Biochemist: The site on this bacterial Ig-like domain-containing protein from Chloroflexota mixes exposed hydrophobic side chains with acidic ones. How does a nanobody cover the first kind while giving the carboxylates polar partners?

The target sequence is: MPTATVTPVPTATPTPEPTPTSTPRSVTFNLALDFEGIGDESVVRSDTVLLRGRTTPDAIVSVNGVIIPVQADGTFELTLALDPGPNLIEIVASDLDGNSVSSSLAIISIPEDSP

The starting nanobody is: EVQLVESGGGLVQAGESLRLSCAASGSLSSSAITGWYRQPPGKQREGVAAISSSGRTVYAESVKGRFAISKANAKNTVYLQMNSLRPEDTAVYYCKVQDLGLNYWGQGTQVTVSS

Computed backbone of the complex, before any changes:
């Protein structure tokens, strides 16, 4: 049984050079926010807003630099006080590997007063 | 302890411009958010403009297009450029910094716009 097997190995380029790279290019976890349908830069008549969100369960979440609790399923909820006029709300989710994602909302508060 | 000092207020005629400065002494985190507020005579203090740590800005509708907030990170200073001033812009102007769950206020600077 002569079996001369000369299989030409094609130009497989399996071995990339390892040198480039490891720039963290994308977030490995999600941050989804819900401000009860309030849009960015919109006007509200309340002095509070309810922030709900979801992220990866082991993430650390901060709101305007203050760390808040995140539930085991990755959800979080916080009622935020608004100053009269413009408010910036910045949310950062991060992990211990140095990945992070951030989002922001601008809300203009014109709270109702009793006359 | 962070201290804020406003400067640049004064008496001007309608249509003129002023530039307010808010200089912070002490250490602020990379998450600090700075805002300008004003208290017109006999009225509640109201927000005018805010700038985030990433440089995002937001404005009260009454000042959009006339006022511009900016910051010089190397000087730890935030500015409010106020153009096309009107008599209703007359107020004491305050700088507020929100950092790590704490709020710091300046002592205020008077802006008076005569017609």
């Amino acid at each position: 049984m002569p079996t001369a097997t000369v299989t030409p190995v094609p130009t497989a380029t399996p071995t990339p050079e390892p040198t480039p790279t490891s720039t963290p290019r994308s977030v490995t976890f999600n941050l989804a926010l819900d401000f009860e349908g309030i849009g960015d830069e919109s006007v509200v008549r309340s002095d509070t807003v309810l922030l709900r969100g979801r992220t990866t369960p082991d993430a650390i979440v901060s709101v305007n630099g203050v760390i808040i609790p995140v539930q085991a399923d990755g959800t979080f909820e916080l009622t935020l006080a608004l100053d009269p006029g413009p408010n910036l709300i910045e949310i950062v989710a991060s992990d211990l590997d140095g990945n992070s994602v951030s989002s922001s909302l601008a809300i203009i508060s014109i709270p109702e007063d009793s006359p | 302890e962070v201290q804020l000092v406003e400067s640049g207020g004064g008496l001007v005629q309608a249509g003129e411009s002023l530039r307010l400065s808010c200089a912070a002494s002490g250490s602020l985190s990379s998450s600090a958010i700075t805002g300008w507020y004003r208290q017109p005579p006999g009225k509640q203090r109201e927000g005018v403009a805010a700038i985030s740590s990433s440089g995002r800005t937001v404005y009260a509708e009454s000042v959009k297009g006339r006022f511009a907030i900016s910051k010089a990170n190397a000087k730890n200073t935030v500015y409010l450029q106020m153009n096309s001033l009107r008599p209703e812009d007359t107020a004491v102007y305050y700088c507020k910094v929100q950092d790590l769950g704490l709020n710091y206020w300046g002592q205020g600077t008077q802006v008076t716009v005569s017609s």

Structural biologist: Every structure and binding outcome here comes from computation, not measurement. Numbering runs sequentially along each chain, without an antibody scheme. At the start, the binder's Ile33, Ala50, Arg56 and Val58 surround target Leu88. Binder Tyr37 and Lys96 meet target Asp83, the CDR2 serines 52 to 54 hydrogen-bond to target Glu90, and Arg56 pairs with target Asp40 and Glu41.

Biochemist: What do Tyr59→Glu, Gln98→Met and Leu100→Met do to the binder?

Structural biologist: Tyr59 in CDR2 grazes target Pro86 and Ile108. In CDR3, Gln98 brushes target Asn64, and Leu100 the loop from Asn64 to Val66. The mutant is predicted to bind more tightly and becomes the template, the design on which further substitutions are made. Met98 rests against Asn64, Glu59 and Met100 make only glancing contact, and binder Val58 leaves target Ala106. The flexible Met98 may fit the loop better, but none of the substitutions is isolated.

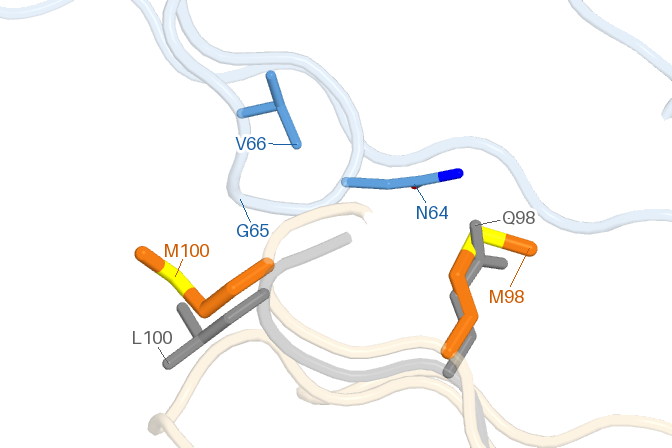
Leu100→Met and Gln98→Met beside target Asn64, Gly65 and Val66, with old side chains gray, new ones orange and target residues blue. Dashes in these pictures mark polar contacts in a single prediction; the text goes by what most predictions agree on, which may be fewer bonds.

Biochemist: What about Arg56→Ile with Val58→Trp?

Structural biologist: Arg56 forms salt bridges with target Asp40 and Glu41, lies against Leu88 and hydrogen-bonds to Ser104. Val58 covers target Pro86 and Leu88. The predicted effect is negative, so the template stays. The nanobody sits differently, with Ile56 on target Val43 and Trp58 on target Pro84, Gly85, Pro86 and Ile110. These hydrophobic contacts apparently do not repay the lost polar ones.

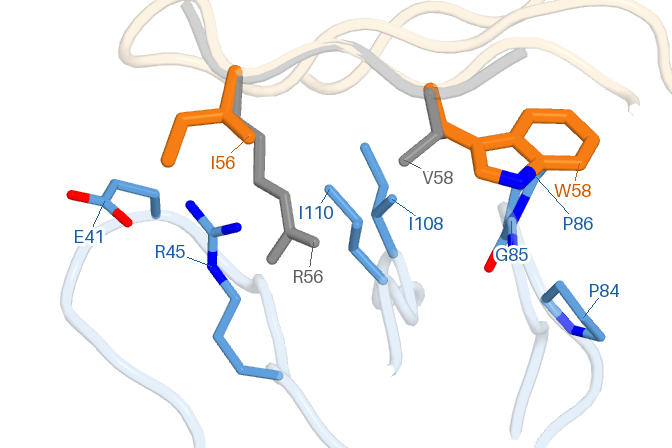
Arg56→Ile and Val58→Trp near target Glu41, Pro84, Pro86 and Ile110, with the template laid onto the mutant's pose.

Biochemist: And Ile33→Val, in CDR1?

Structural biologist: Ile33 leans on target Asn64. Shortening it is predicted to be very harmful, and no reliable bound arrangement emerges. The missing methyl group may support the fit in this template, though that contact hardly explains so large an effect.

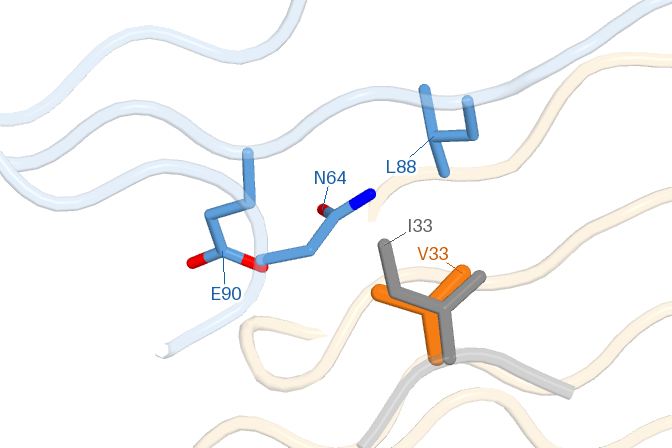
Ile33→Val with target Asn64, Leu88 and Glu90.

Biochemist: How do Ser31→Tyr, Ile33→Trp and Arg56→Gln fare together?

Structural biologist: Ser31 skims target Gly65, Ile33 meets Asn64, and Arg56 holds the acidic pair, Asp40 and Glu41. This mutant is predicted to bind far more weakly and cannot be placed with confidence. The rings may crowd the target loop, and glutamine cannot form salt bridges, but the blame cannot be divided.

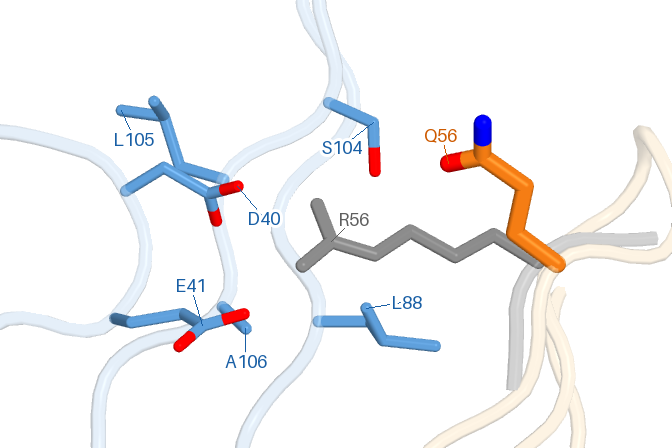
Arg56→Gln, laid onto the template's pose, near target Asp40, Glu41, Leu88 and Ser104.

Biochemist: What happens with Ala50→Trp, Met100→Thr and Gly101→Ser?

Structural biologist: Ala50 sits against target Leu88, while Met100 and Gly101 lightly touch the Asn64 loop. The predicted effect is strongly negative, with no trustworthy complex to inspect. Tryptophan plausibly needs more room than Leu88 leaves, although the CDR3 substitutions could contribute.

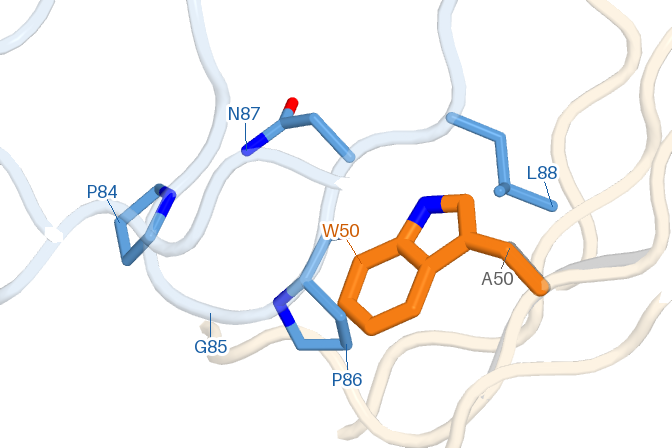
Ala50→Trp, laid onto the template's pose, beside target Pro84 through Leu88.

Biochemist: Suppose CDR2 takes Ile51→His, Ser53→Phe and Ser54→Gly.

Structural biologist: Ile51 hardly reaches target Leu88, and both serines hydrogen-bond to target Glu90. The combination is predicted to be harmful. His51 stays marginal, Phe53 lies on target Glu90 and Val92, and Gly54 has no consistent partner. Taking hydroxyl groups from a carboxylate without supplying another donor is a likely cost.

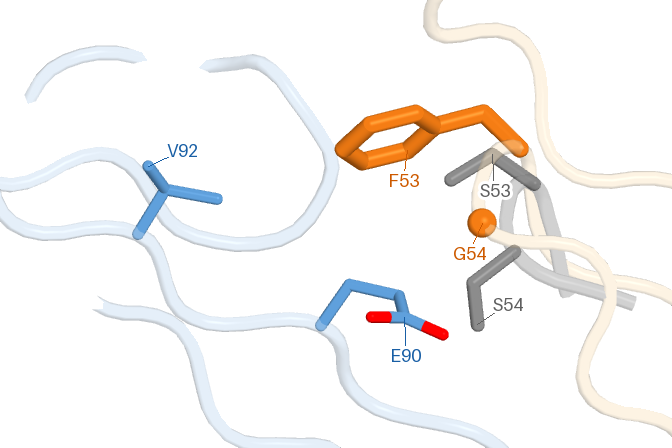
Ser53→Phe and Ser54→Gly with target Glu90 and Val92.

Biochemist: What does Arg56→Asn do on its own?

Structural biologist: Arginine here links target Asp40, Glu41, Leu88 and Ser104. With asparagine, the nanobody is predicted to bind far more weakly, and its placement becomes uncertain. This isolates position 56, where a short, neutral amide presumably lacks the reach and charge to engage the acidic pair.

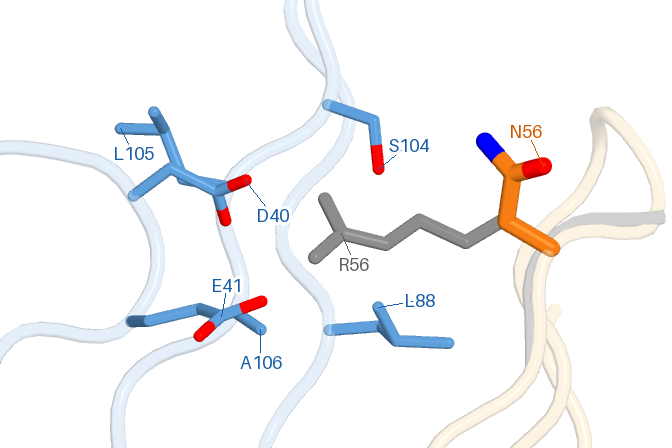
Arg56→Asn, laid onto the template's pose, near target Asp40, Glu41, Leu88 and Ser104.

Biochemist: And Ser53→Leu, Lys96→Ile and Gly101→Asn?

Structural biologist: Ser53 donates a hydrogen bond to target Glu90, Lys96 forms a salt bridge with target Asp83, and Gly101 grazes target Asn64 and Val66. Together the substitutions are predicted to be very harmful, leaving no dependable model of the complex. Two carboxylates would trade polar partners for hydrocarbon, which may explain it, though Asn101 could matter too.

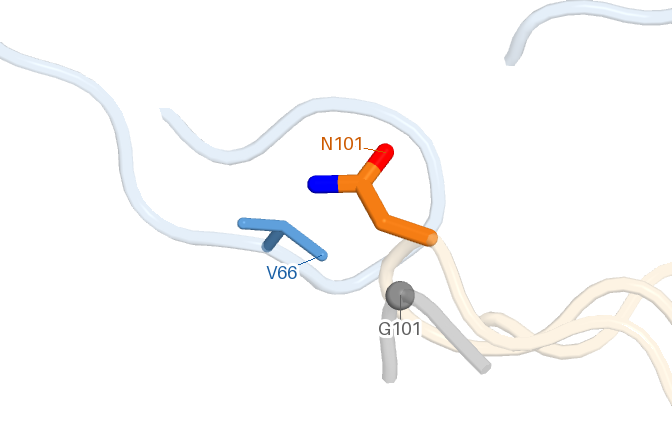
Gly101→Asn, laid onto the template's pose, beside target Val66.

Biochemist: How about Ile33→Phe with Arg56→Gly?

Structural biologist: Ile33 contacts target Asn64, and Arg56 spans the acidic pair, Leu88 and Ser104. Predicted binding is much weaker, and the contacts cannot be read reliably. Losing the arginine side chain could be enough, given the asparagine result, so this says little about phenylalanine.

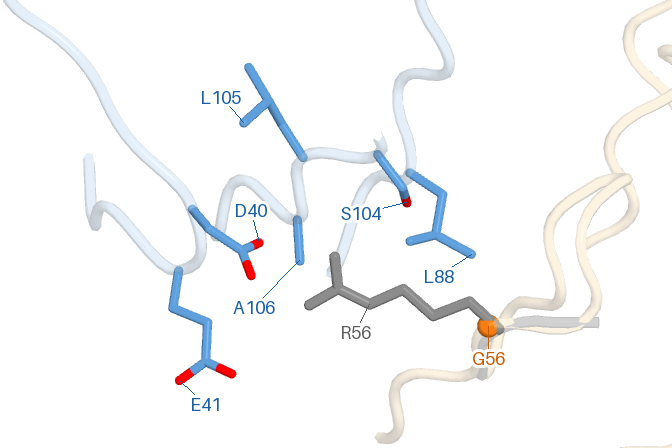
Arg56→Gly, laid onto the template's pose, near target Asp40, Glu41, Leu88 and Ser104.

Biochemist: What if Ile33→Val comes with Ser52→Asn?

Structural biologist: Ile33 rests on target Asn64, while Ser52 touches and hydrogen-bonds to target Glu90. The predicted effect is positive, and this mutant becomes the template. Val33 now meets target Leu88. Asn52 lies against Leu88 and Glu90 and hydrogen-bonds to both Glu90 and target Ser104, while binder Ser53 and Ser54 release Glu90. Since Val33 alone is predicted to be very harmful, Asn52 makes the difference in its presence, probably because the longer amide bridges two target strands. Whether valine itself adds anything is unknown.

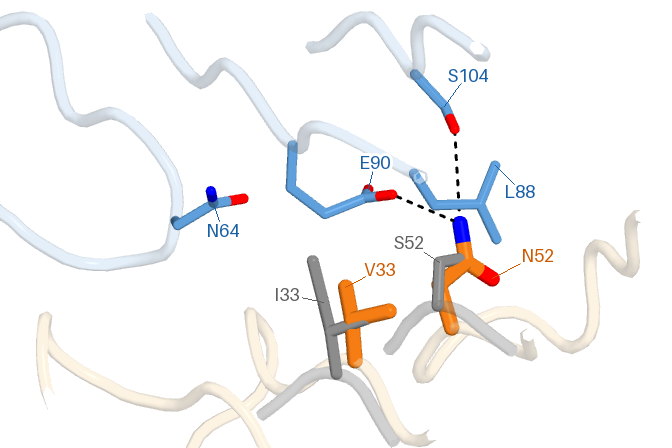
Ser52→Asn and Ile33→Val with target Asn64, Leu88, Glu90 and Ser104.

Biochemist: On that template, what do Arg56→Phe, Asp99→Asn and Gly101→Ala do?

Structural biologist: Arg56 still engages the acidic pair, whereas Asp99 and Gly101 only brush the target's Asn64 loop. The mutant is predicted to bind far more weakly, with no convincing placement. Phenylalanine might cover Leu88 but offers no charge, making it the likeliest cause among the three.

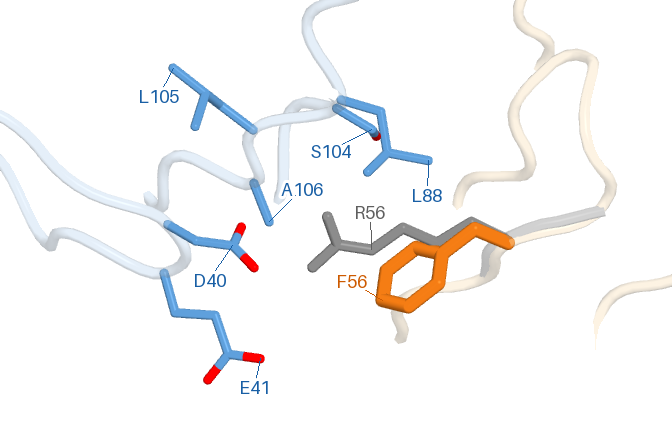
Arg56→Phe, laid onto the template's pose, near target Asp40, Glu41, Leu88 and Ser104.

Biochemist: What about Leu102→Arg in CDR3?

Structural biologist: Leu102 makes no lasting contact with the target. The substitution is predicted to be harmless, without a gain, and is not kept. Arg102 finds no partner either, suggesting that positive charge does little merely by being added to the binder.

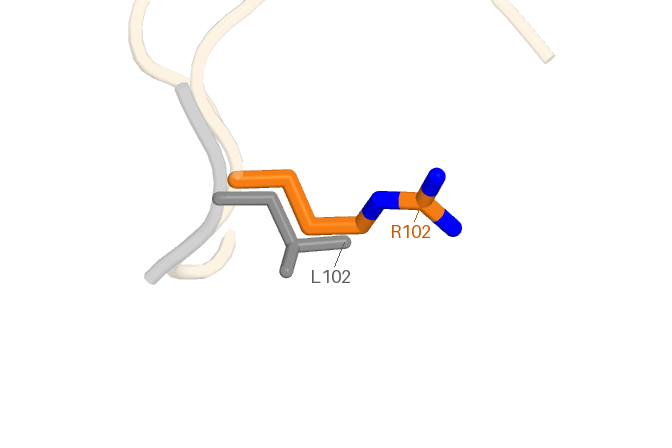
Leu102→Arg, with no target residue close enough to draw.

Biochemist: And Ser53→Asp?

Structural biologist: In this template, Ser53 no longer has a regular target partner. Aspartate is predicted to be helpful, and it joins the template. Asp53 has no persistent target contact either, so the contacts do not explain the gain.

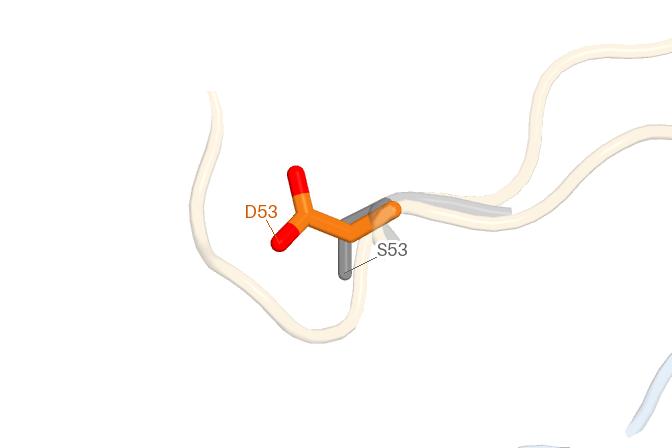
Ser53→Asp, with no target residue close enough to draw.

Biochemist: How does Asn52→Thr with Met100→Leu compare?

Structural biologist: Asn52 bridges target Glu90 and Ser104. Met100 by now rests on target Gly65 and shares a backbone hydrogen bond with target Asn64. The predicted effect is strongly negative. Leu100 preserves both interactions, but Thr52 only lies against target Leu88, and binder Val33 loses its contact with Glu90. Binder Arg56 gains a hydrogen bond to Ser104 and Val58 regains target Ala106, yet these seem not to offset the missing asparagine bridge.

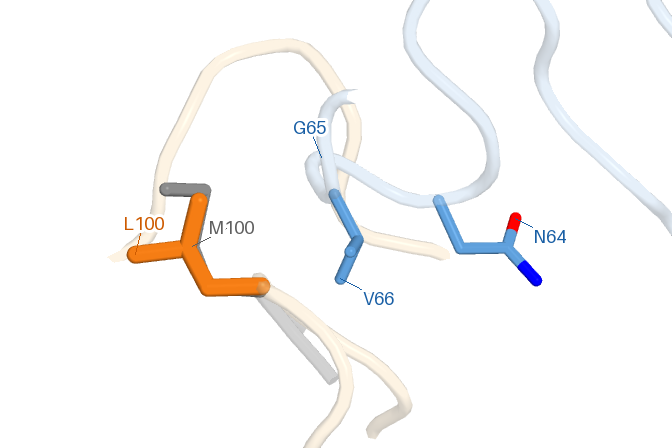
Met100→Leu beside target Asn64, Gly65 and Val66.

Biochemist: What does Gly101→Leu do?

Structural biologist: Gly101 only skims target Asn64 and Val66. The mutant is predicted to bind more weakly, even though Leu101 settles against both. The added contact does not account for that; perhaps glycine permits a CDR3 shape that leucine strains.

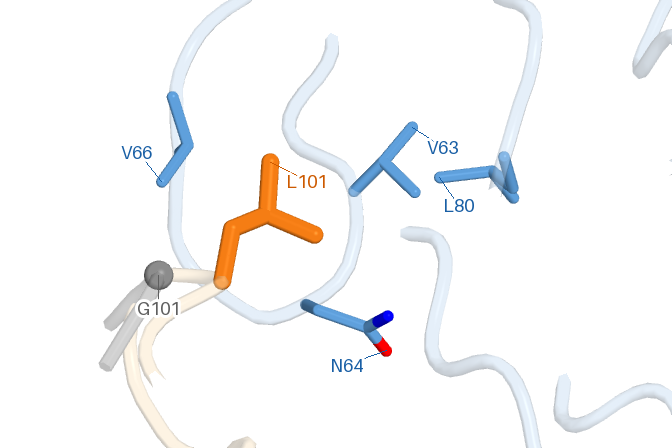
Gly101→Leu with target Val63, Asn64, Val66 and Leu80.

Biochemist: What about restoring two starting residues, with Met98→Gln and Met100→Leu?

Structural biologist: Met98 lies on target Asn64, and Met100 contacts Gly65 and the Asn64 backbone. Predicted binding is essentially unchanged, and the template keeps its methionines. Gln98 touches more lightly, while Leu100 retains the packing and the backbone bond, which needs no particular side chain. So the methionines look dispensable here, which also points toward Thr52 as the problem in its pairing with Leu100.

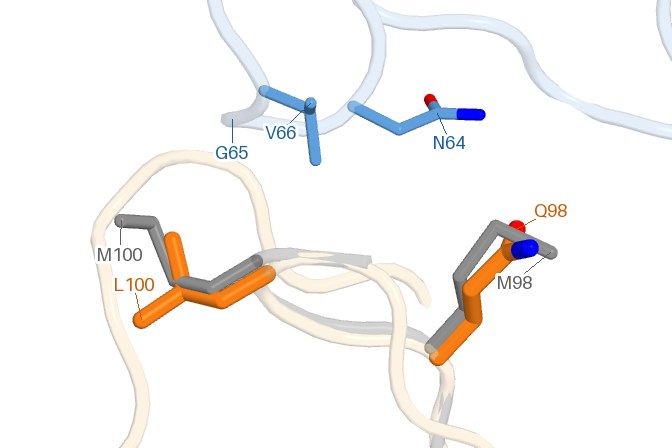
Met100→Leu and Met98→Gln beside target Asn64, Gly65 and Val66.

Biochemist: And Arg56→Lys?

Structural biologist: Arg56 pairs with target Asp40 and Glu41, covers Leu88 and hydrogen-bonds to the Ser104 backbone. The predicted effect is neutral, so arginine stays. Lys56 keeps the Asp40 salt bridge and lies against Leu88 and Ser104, while binder Val58 picks up target Ala106. As every mutant with an uncharged residue here fares worse, a long, positive side chain appears to be what matters.

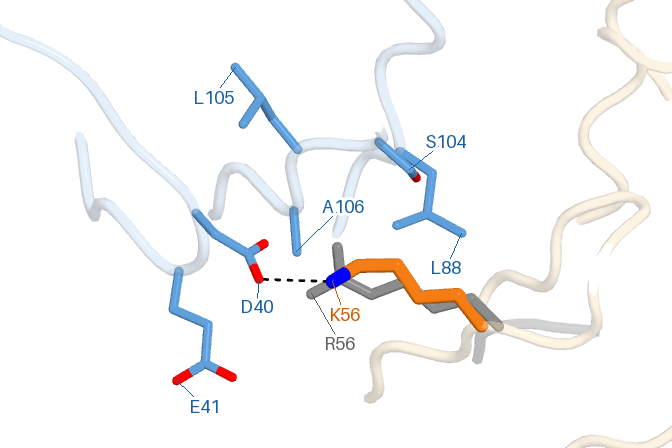
Arg56→Lys with target Asp40, Glu41, Leu88 and Ser104.

Biochemist: Which design comes out best overall?

Structural biologist: It carries Ile33→Val, Ser52→Asn, Ser53→Asp, Tyr59→Glu, Gln98→Met and Leu100→Met. It is predicted to bind far more tightly than the starting nanobody, with a confidently modelled interface.

Its sequence is: EVQLVESGGGLVQAGESLRLSCAASGSLSSSAVTGWYRQPPGKQREGVAAINDSGRTVEAESVKGRFAISKANAKNTVYLQMNSLRPEDTAVYYCKVMDMGLNYWGQGTQVTVSS

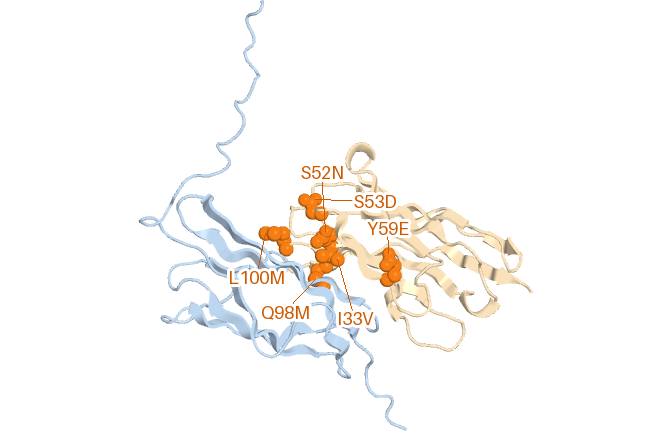
The whole final complex, with the target pale blue, the binder pale orange and side chains that differ from the start as orange spheres.

Biochemist: So what does this target want from a binder?

Structural biologist: The predictions favor compact hydrophobic residues around target Leu88, here binder Val33, Ala50 and Val58, with polar partners for the surrounding acids. The best-supported choices are arginine or lysine at binder position 56, facing target Asp40 and Glu41, and asparagine at 52, bridging target Glu90 and Ser104. Val33 is favored only alongside that asparagine, and Asp53 is favored for unclear reasons.

Binder Tyr37 and Lys96 hold target Asp83, and backbone hydrogen bonds join binder Gly47 to target Pro84 and binder position 100 to target Asn64, though none of these is probed alone. Methionine or leucine appears to serve at 100.

The predictions argue against an uncharged residue at 56, leucine in place of Gly101 and, less certainly, large rings at 33, 50 or 58. Above all, they disfavor adding hydrophobic contact at the price of a carboxylate's polar partner.